User: A helical protein surface that mixes greasy side chains with acidic and basic ones poses a chemical problem: a binder has to cover the nonpolar patches without stranding the charges. Here the target is a TetR family transcriptional regulator from Mycobacteriales, and the binder is a nanobody.

Target: MSDPVAREATRRRLTAKQADTVDRLGRCAMDVLSREGFAGLTIRLVAAEAGVGAATAYTYFSSKEHLVAEVFWRRLAGTPVPANDSPDRTARVVAVLRHIALLVADEPELAGAVTTALLGKDPDVEHLRLRIGVEINRRLSEALGADSDPSVVETLELMYAGALVRAGMGYASYQQIADLLEKSARLVLG

Starting nanobody: QVQLVESGGGLVQAGGSLRLSCAASGFTSDIYIMAWYRQAPGKEREWVAAIAVSNGLTRYADSVKGRFTISRDNAKNTVYLQMNSLKPEDTAVYYCNVFVLVRPNQYADYWGQGTQVTVSA

The predicted pose of the binder on its target:
Amino acid sequence: MSDPVAREATRRRLTAKQADTVDRLGRCAMDVLSREGFAGLTIRLVAAEAGVGAATAYTYFSSKEHLVAEVFWRRLAGTPVPANDSPDRTARVVAVLRHIALLVADEPELAGAVTTALLGKDPDVEHLRLRIGVEINRRLSEALGADSDPSVVETLELMYAGALVRAGMGYASYQQIADLLEKSARLVLG
Amino acid sequence: QVQLVESGGGLVQAGGSLRLSCAASGFTSDIYIMAWYRQAPGKEREWVAAIAVSNGLTRYADSVKGRFTISRDNAKNTVYLQMNSLKPEDTAVYYCNVFVLVRPNQYADYWGQGTQVTVSA
């Protein structure tokens, strides 16, 4: 059975019915987050919203940080970067950075919660950080091209992380952050 | 045919060591992360350790940090879990997991059948 990202992102391998339950928990988490903020978000409240027992919800998600990180991961993995055939590597990298920065632009409560959740100590979040990092690295490396310098990729990753932290804390809009990332990428890539 | 074959499980006394292996074969797509999970009787499967193929970056669950080491052999597409200072709490079925890009922008997880590790007091 093919196992798309949506079916394997939790603490266990999922049946089709369990995958539907996980999807519902993720959607309800967004609703709860919109109303209560990250501070008010709890697994129990999300489970109640989804019509699922709290014990059942805990079989999928170890913490609210894990749940939020999973929602972000599914958004990232499920939103492909548009093809960019420009011969200019800087233009390709800028397109990637803008695309990722704007991924949660319409959902400010999620964007702030993701920043907080990804800094958490939950082991399942630590594992998701690795998956998120691999995906971002892949997108940047492909945009740079076959001879990409790992130190350049790392620099772009640091820029991206710092920019998103600023946006998540409300110091700049996501559009302003996307513009800053473009300027910064041009400085790094020349 | 995609296959993940775990080996190296067994019975060991507390304080002992085991080395698990997982050979991945038949993959036509790039493997990005290789990982170990475990499931103890009556508990949910939990992540233990992972290694990113591209740069060798490793991550560990807090419960195993300093005792377990994940490593890989790129030439054989094999991941290892060296388990030292084993505790009865480490008793579980250990599963190999690979995280693969199966289509542009689409990842999938593949799982092995598991190998039993039993740590006696």
């Amino acid at each position: 059975m093919s196992d798309p990202v949506a079916r394997e992102a939790t603490r266990r391998r999922l049946t089709a019915k369990q995958a539907d339950t996980v999807d519902r928990l993720g959607r309800c988490a967004m609703d709860v987050l919109s109303r209560e903020g990250f501070a008010g978000l709890t697994i129990r409240l999300v489970a109640a919203e989804a019509g699922v027992g709290a014990a059942t919800a805990y079989t999928y998600f170890s913490s609210k940080e894990h749940l939020v990180a999973e929602v972000f991961w599914r958004r990232l993995a499920g939103t492909p970067v548009p093809a960019n055939d420009s011969p200019d590597r800087t233009a390709r990298v800028v397109a990637v950075l803008r695309h990722i920065a704007l991924l949660v632009a319409d959902e400010p409560e999620l964007a702030g919660a993701v920043t907080t959740a990804l800094l958490g100590k939950d082991p399942d979040v630590e594992h998701l950080r690795l998956r998120i990092g691999v995906e971002i690295n892949r997108r940047l490396s492909e945009a740079l091209g076959a001879d990409s310098d790992p130190s350049v990729v790392e620099t772009l990753e640091l820029m991206y992380a710092g920019a998103l932290v600023r946006a998540g804390m409300g110091y700049a809009s996501y559009q302003q952050i996307a513009d800053l990332l473009e300027k910064s990428a041009r400085l790094v890539l020349g | 045919q995609v296959q993940l074959v775990e080996s190296g499980g067994g019975l060991v006394q507390a304080g002992g060591s085991l080395r698990l292996s997982c050979a991945a074969s038949g993959f036509t797509s790039d493997i990005y992360i290789m990982a170990w999970y475990r499931q103890a009787p009556g508990k949910e499967r939990e992540w233990v350790a992972a290694i990113a193929v591209s740069n060798g970056l490793t991550r560990y669950a807090d419960s195993v940090k300093g005792r377990f080491t994940i490593s890989r052999d790129n030439a054989k597409n094999t991941v290892y879990l060296q388990m030292n200072s084993l505790k009865p709490e480490d008793t579980a079925v250990y599963y190999c997991n690979v995280f693969v890009l199966v289509r542009p922008n689409q990842y999938a997880d593949y799982w092995g059948q598991g190998t039993q590790v039993t740590v006696s007091a």

Where do the two meet?

Reply: The nanobody's CDR loops and part of its framework lie mainly against a helical stretch of the target, from P123 to R138, with target W73 alongside. Numbering is sequential along each chain, not an antibody scheme. All structures and binding effects here are model predictions, so experiments could show something different.

User: What does S54K do? This CDR2 serine has no steady contact with the target.

Reply: The predicted effect is positive. K54 hydrogen-bonds to target N137 and S141, probably because lysine's long chain delivers a donor to groups that serine cannot reach. This mutant becomes the running best.

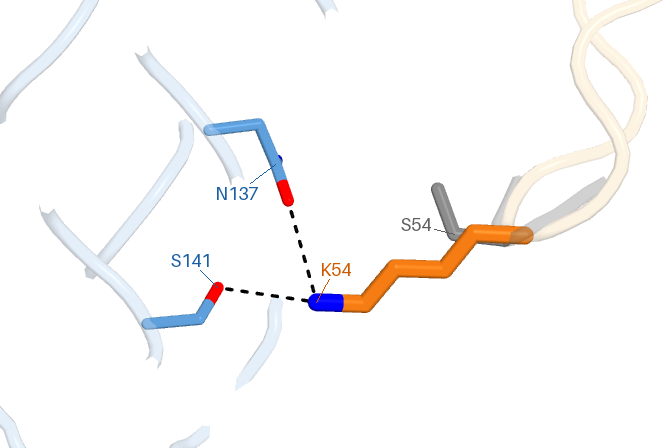
S54K near target N137 and S141, with the old side chain gray, the new one orange and target residues blue. Dashes in these pictures mark polar contacts in a single prediction; some don't hold up in repeat predictions, and the text doesn't count them.

User: And Y32Q, in CDR1, where the tyrosine rests on target V134 and R138?

Reply: This mutant is expected to be a stronger binder, so Q32 joins K54 in the running best. Glutamine keeps the V134 contact and gives up R138. Lost packing does not explain a gain, though a slimmer, flexible side chain may fit more easily.

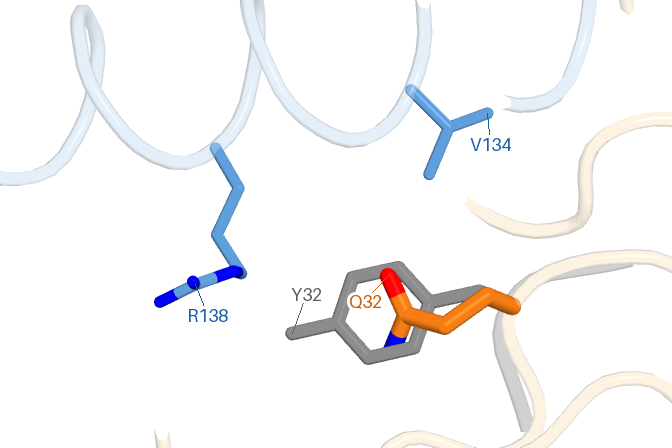
Y32Q with target V134 and R138.

User: N105 in CDR3 lies against target P80. What about N105D?

Reply: It is predicted to be harmless, with no gain, and the running best keeps asparagine. Aspartate touches P80 too. The two have nearly the same shape, and the added charge apparently finds no steady partner.

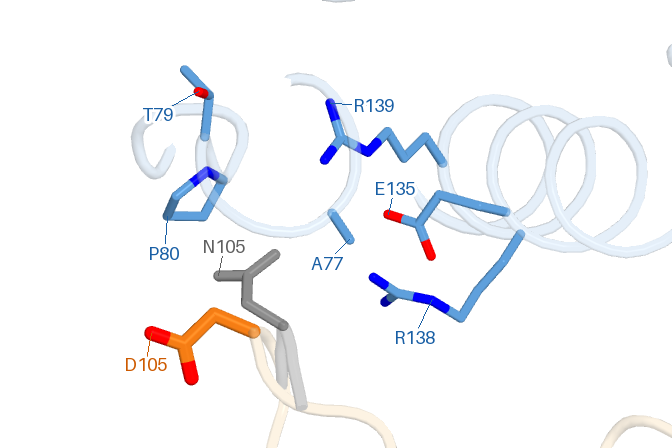
N105D with target residues including P80, R138 and R139.

User: How does Q32F fare, given that the glutamine touches target V134?

Reply: It is predicted to be very harmful, so Q32 stays. The ring contacts both V134 and R138, as tyrosine does, but binder R59 loses its packing against target E126 and L130. Both aromatics trail glutamine, which suggests that a ring here compromises the fit elsewhere.

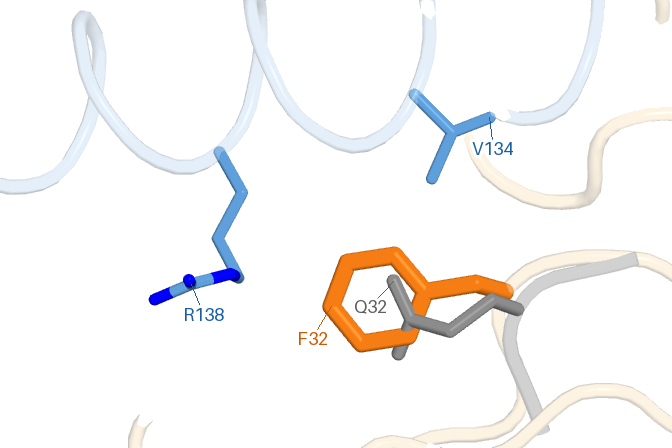
Q32F beside target V134 and R138.

User: I33 in CDR1 nestles against target L130, R131 and V134. What happens with I33L?

Reply: A much weaker binder is expected, and isoleucine is retained. Leucine holds L130 and V134 but loses R131, and the nanobody shifts on the target. Binder L57 also loses its packing on target L130, as does binder R59 on target E126. Leucine branches one carbon farther out than isoleucine, so this patch seems to select for shape as well as greasiness.

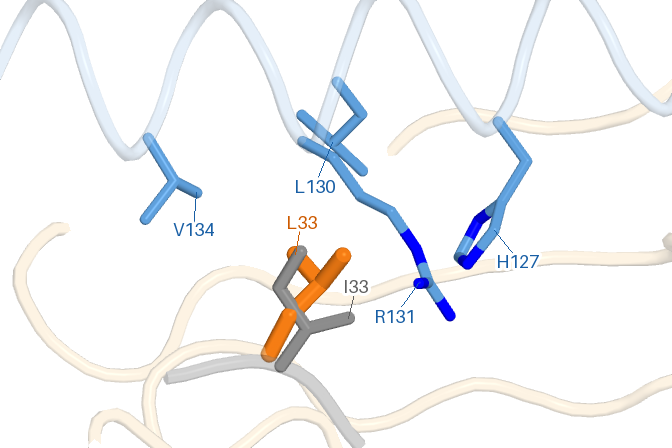
I33L with target H127, L130, R131 and V134.

User: Y107 in CDR3 lies against target W73 and E135, and hydrogen-bonds to E135. What does Y107F do?

Reply: The predicted effect is neutral, and the running best keeps tyrosine. Phenylalanine contacts W73, A77 and E135 without the hydrogen bond. That bond may add little overall, or the new A77 contact may offset its loss.

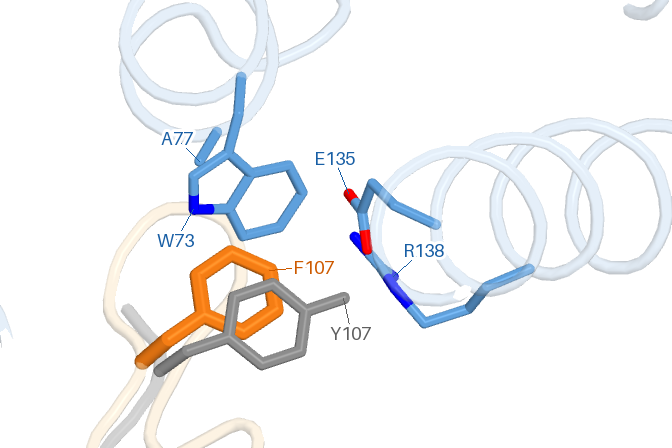
Y107F with target W73, A77, E135 and R138.

User: What about F99L, where the CDR3 phenylalanine presses on target W73 and R131?

Reply: That is predicted to be helpful, and L99 is carried into the running best. Leucine keeps both contacts, while binder Y107 gains target A77 and binder Q32 leaves target V134. Perhaps the smaller hydrophobic side chain lets CDR3 settle more comfortably around W73.

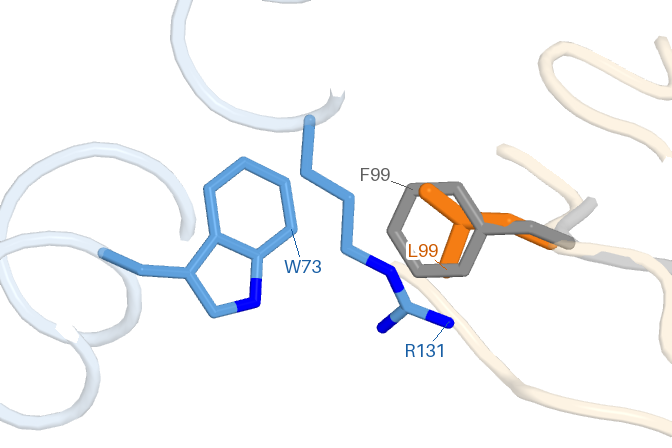
F99L next to target W73 and R131.

User: K54 hydrogen-bonds to target N137 and S141. How does K54D compare?

Reply: The predicted effect is negative, so lysine remains. Aspartate only grazes N137, and both bonds disappear. Like serine, it is probably too short, although its negative charge could also matter.

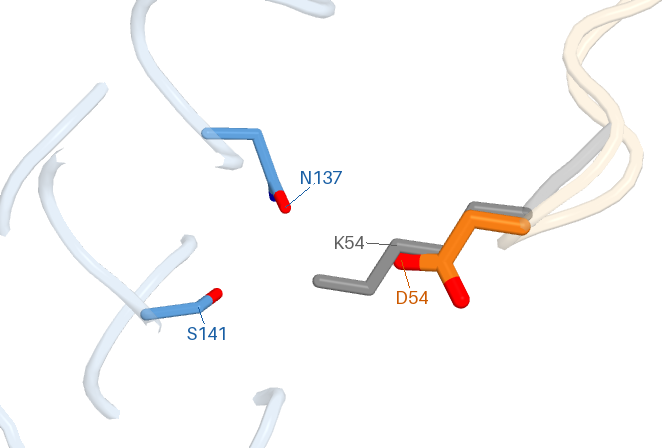
K54D with target N137 and S141.

User: N97, at the base of CDR3, makes only glancing contact with target H127 and R131. And N97H?

Reply: This mutant is expected to be a weaker binder, and N97 stays. Histidine gains a hydrogen bond to R131, so the contacts alone do not account for the result. The ring might crowd the space around that arginine.

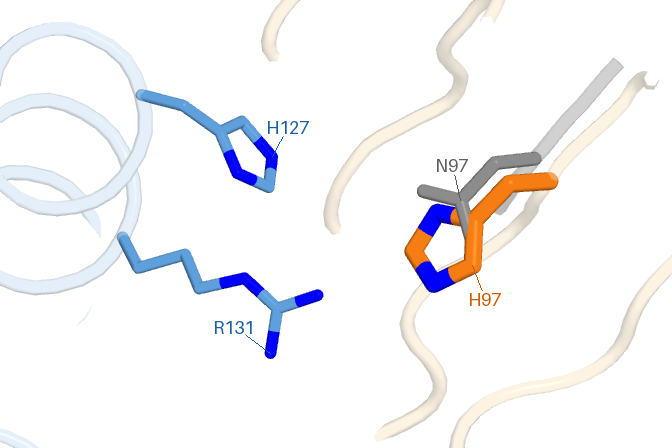
N97H near target H127 and R131.

User: What follows from I51P? This CDR2 isoleucine just brushes target L130.

Reply: The predicted effect is strongly negative, and the mutation is dropped. Proline makes no steady target contact, and the nanobody repositions. Binder R45 gains a backbone hydrogen bond with target R11, and binder V53 meets target V134. However, binder Y37 and W47 lose packing on target H127 and P123 respectively, and binder K54 loses target S141. Proline lacks a backbone NH and likely distorts the strand supporting CDR2.

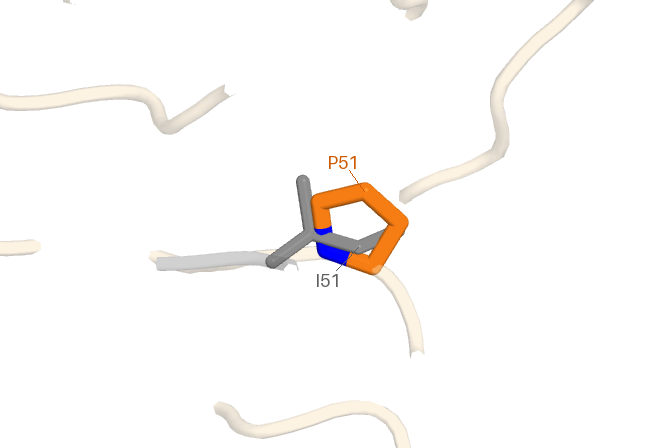
I51P, with no target residue close enough to be drawn.

User: Y107 now touches target W73, A77 and E135, with its hydrogen bond to E135. What does Y107H do?

Reply: Predicted binding is about the same, so tyrosine stays. Histidine lies against W73 and A77 and still hydrogen-bonds to E135, though it no longer packs on it. A smaller, polar ring appears able to do much the same job.

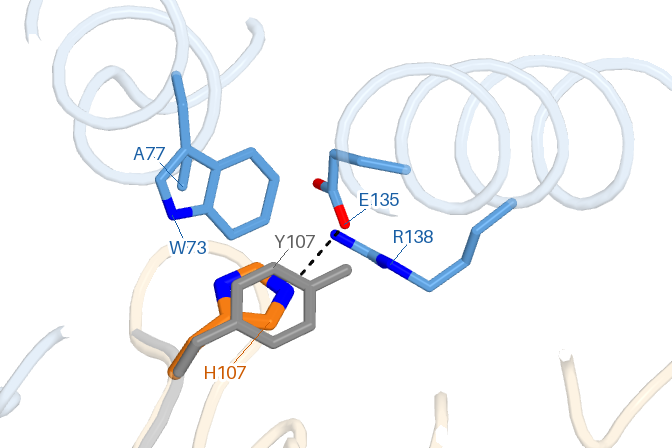
Y107H with target W73, A77, E135 and R138.

User: D109 in CDR3 forms a salt bridge with target R131. How about D109M?

Reply: The mutation is predicted to be harmful, and aspartate is kept. Methionine lies against target E8 and R131 but cannot pair with a charge. Nonpolar contact seems a poor trade for balancing an arginine at the interface.

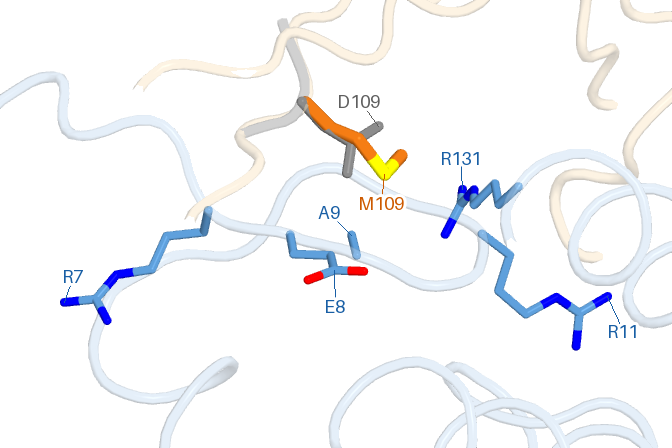
D109M with target residues including E8 and R131.

User: Its neighbor Y110 has no lasting contact with the target. What comes of Y110H?

Reply: It is predicted to be harmless, and the running best is unchanged. Histidine does not engage the target steadily either, so this position probably contributes little directly.

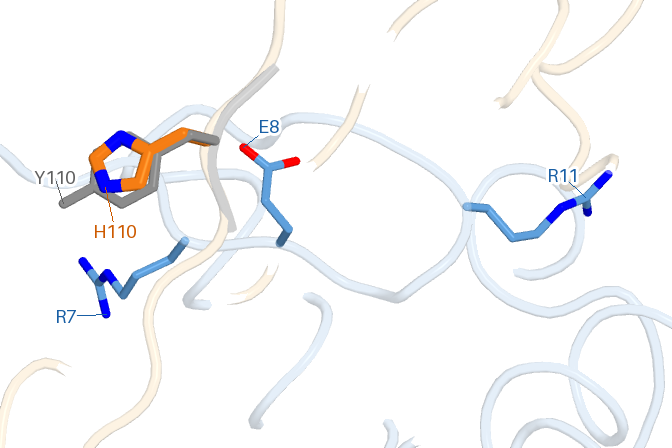
Y110H with target R7, E8 and R11.

User: N105 now rests on target G78 and P80. What does N105Y do?

Reply: The mutant is expected to be neither a stronger nor a weaker binder, and N105 remains. Tyrosine spreads over target T79, P80, V81 and R139, but binder P104 loses its backbone hydrogen bond to target R138. The gain and the loss may cancel.

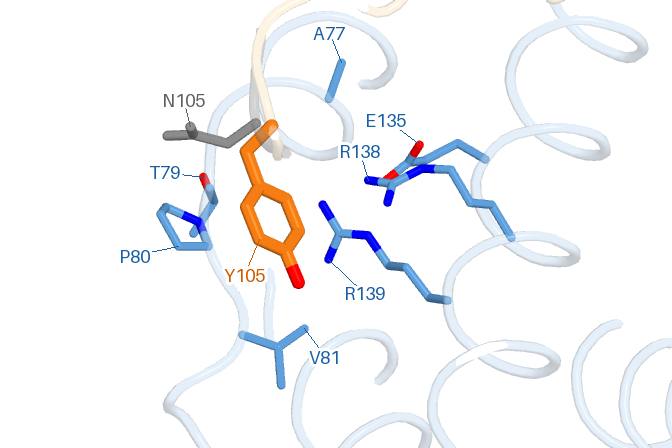
N105Y with target residues including T79, P80, V81 and R139.

User: A52 in CDR2 only skims target L130 and V134. What about A52G?

Reply: The predicted effect is negative and large, so alanine stays. Glycine skims the same residues, but binder K54 loses its hydrogen bonds to both target N137 and S141. Removing the methyl group plausibly loosens the loop that aims the lysine.

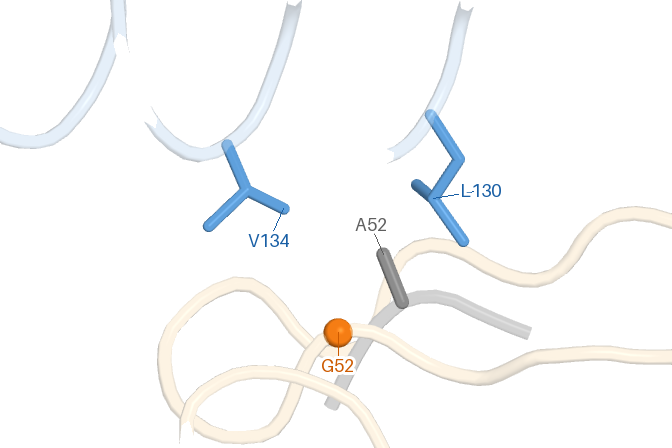
A52G with target L130 and V134.

User: How does Y107W fare, with the tyrosine on target W73, A77 and E135 and hydrogen-bonded to the last of these?

Reply: A weaker binder is expected, and tyrosine is retained. Tryptophan keeps all those contacts, including the hydrogen bond, so they offer no explanation. Since phenylalanine and histidine are tolerated, the double ring may simply be too bulky.

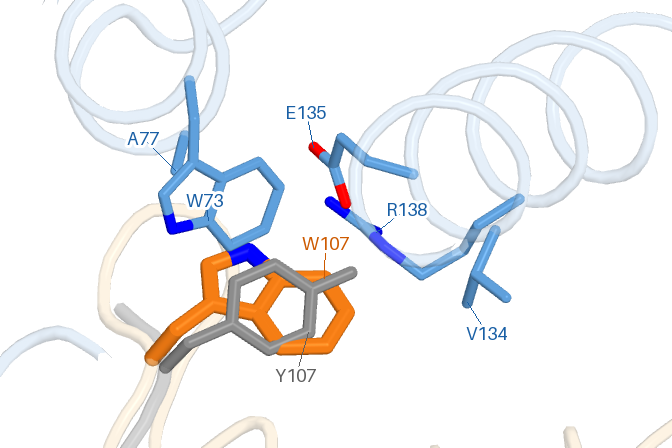
Y107W with target residues including W73, A77 and E135.

User: L101 in CDR3 leans on target R138. What does L101W do?

Reply: It is predicted to be harmful, so leucine stays. Tryptophan still leans on R138, and binder R45 gains contact with target R11, but binder P104 loses its backbone hydrogen bond to R138. The larger side chain may nudge the arginine or the loop out of line.

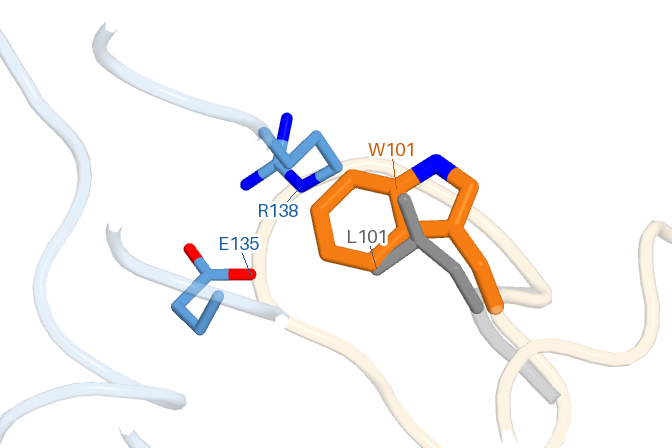
L101W beside target E135 and R138.

User: Which design is best overall?

Reply: The one carrying Y32Q+S54K+F99L. It is expected to be a much stronger binder than the starting nanobody, and its interface is predicted with confidence.

Final nanobody: QVQLVESGGGLVQAGGSLRLSCAASGFTSDIQIMAWYRQAPGKEREWVAAIAVKNGLTRYADSVKGRFTISRDNAKNTVYLQMNSLKPEDTAVYYCNVLVLVRPNQYADYWGQGTQVTVSA

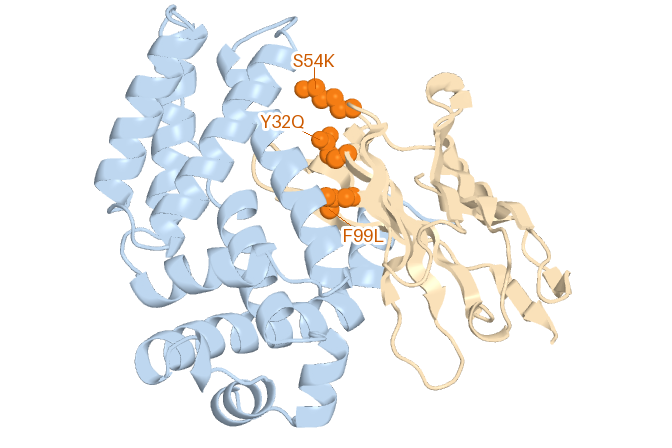
The final complex, with the target pale blue, the binder pale orange and side chains that differ from the start shown as orange spheres.

User: So what does this target want from a binder?

Reply: The predictions favor well-fitted hydrophobic side chains in the middle, with polar partners around them. On the binder, that means isoleucine at 33 against target L130, R131 and V134, leucine at 99 against target W73 and R131, and leucine at 101 against target R138. Position 107 suits a single aromatic ring beside target W73 and A77.

For polar contacts, they favor a long donor such as lysine at 54, reaching target N137 and S141, and aspartate at 109, pairing with target R131. Binder Y37, W47, L57 and R59 cover the target from P123 to L130, including a salt bridge from R59 to target E126, though no mutant tests them directly. Positions 105 and 110 tolerate the substitutions tried.

The predictions argue against aromatic rings in place of Q32, histidine at 97, tryptophan at 101 or 107, and even a change of branching at 33. They also favor keeping I51 and A52, which hardly touch the target but appear to hold CDR2 in place.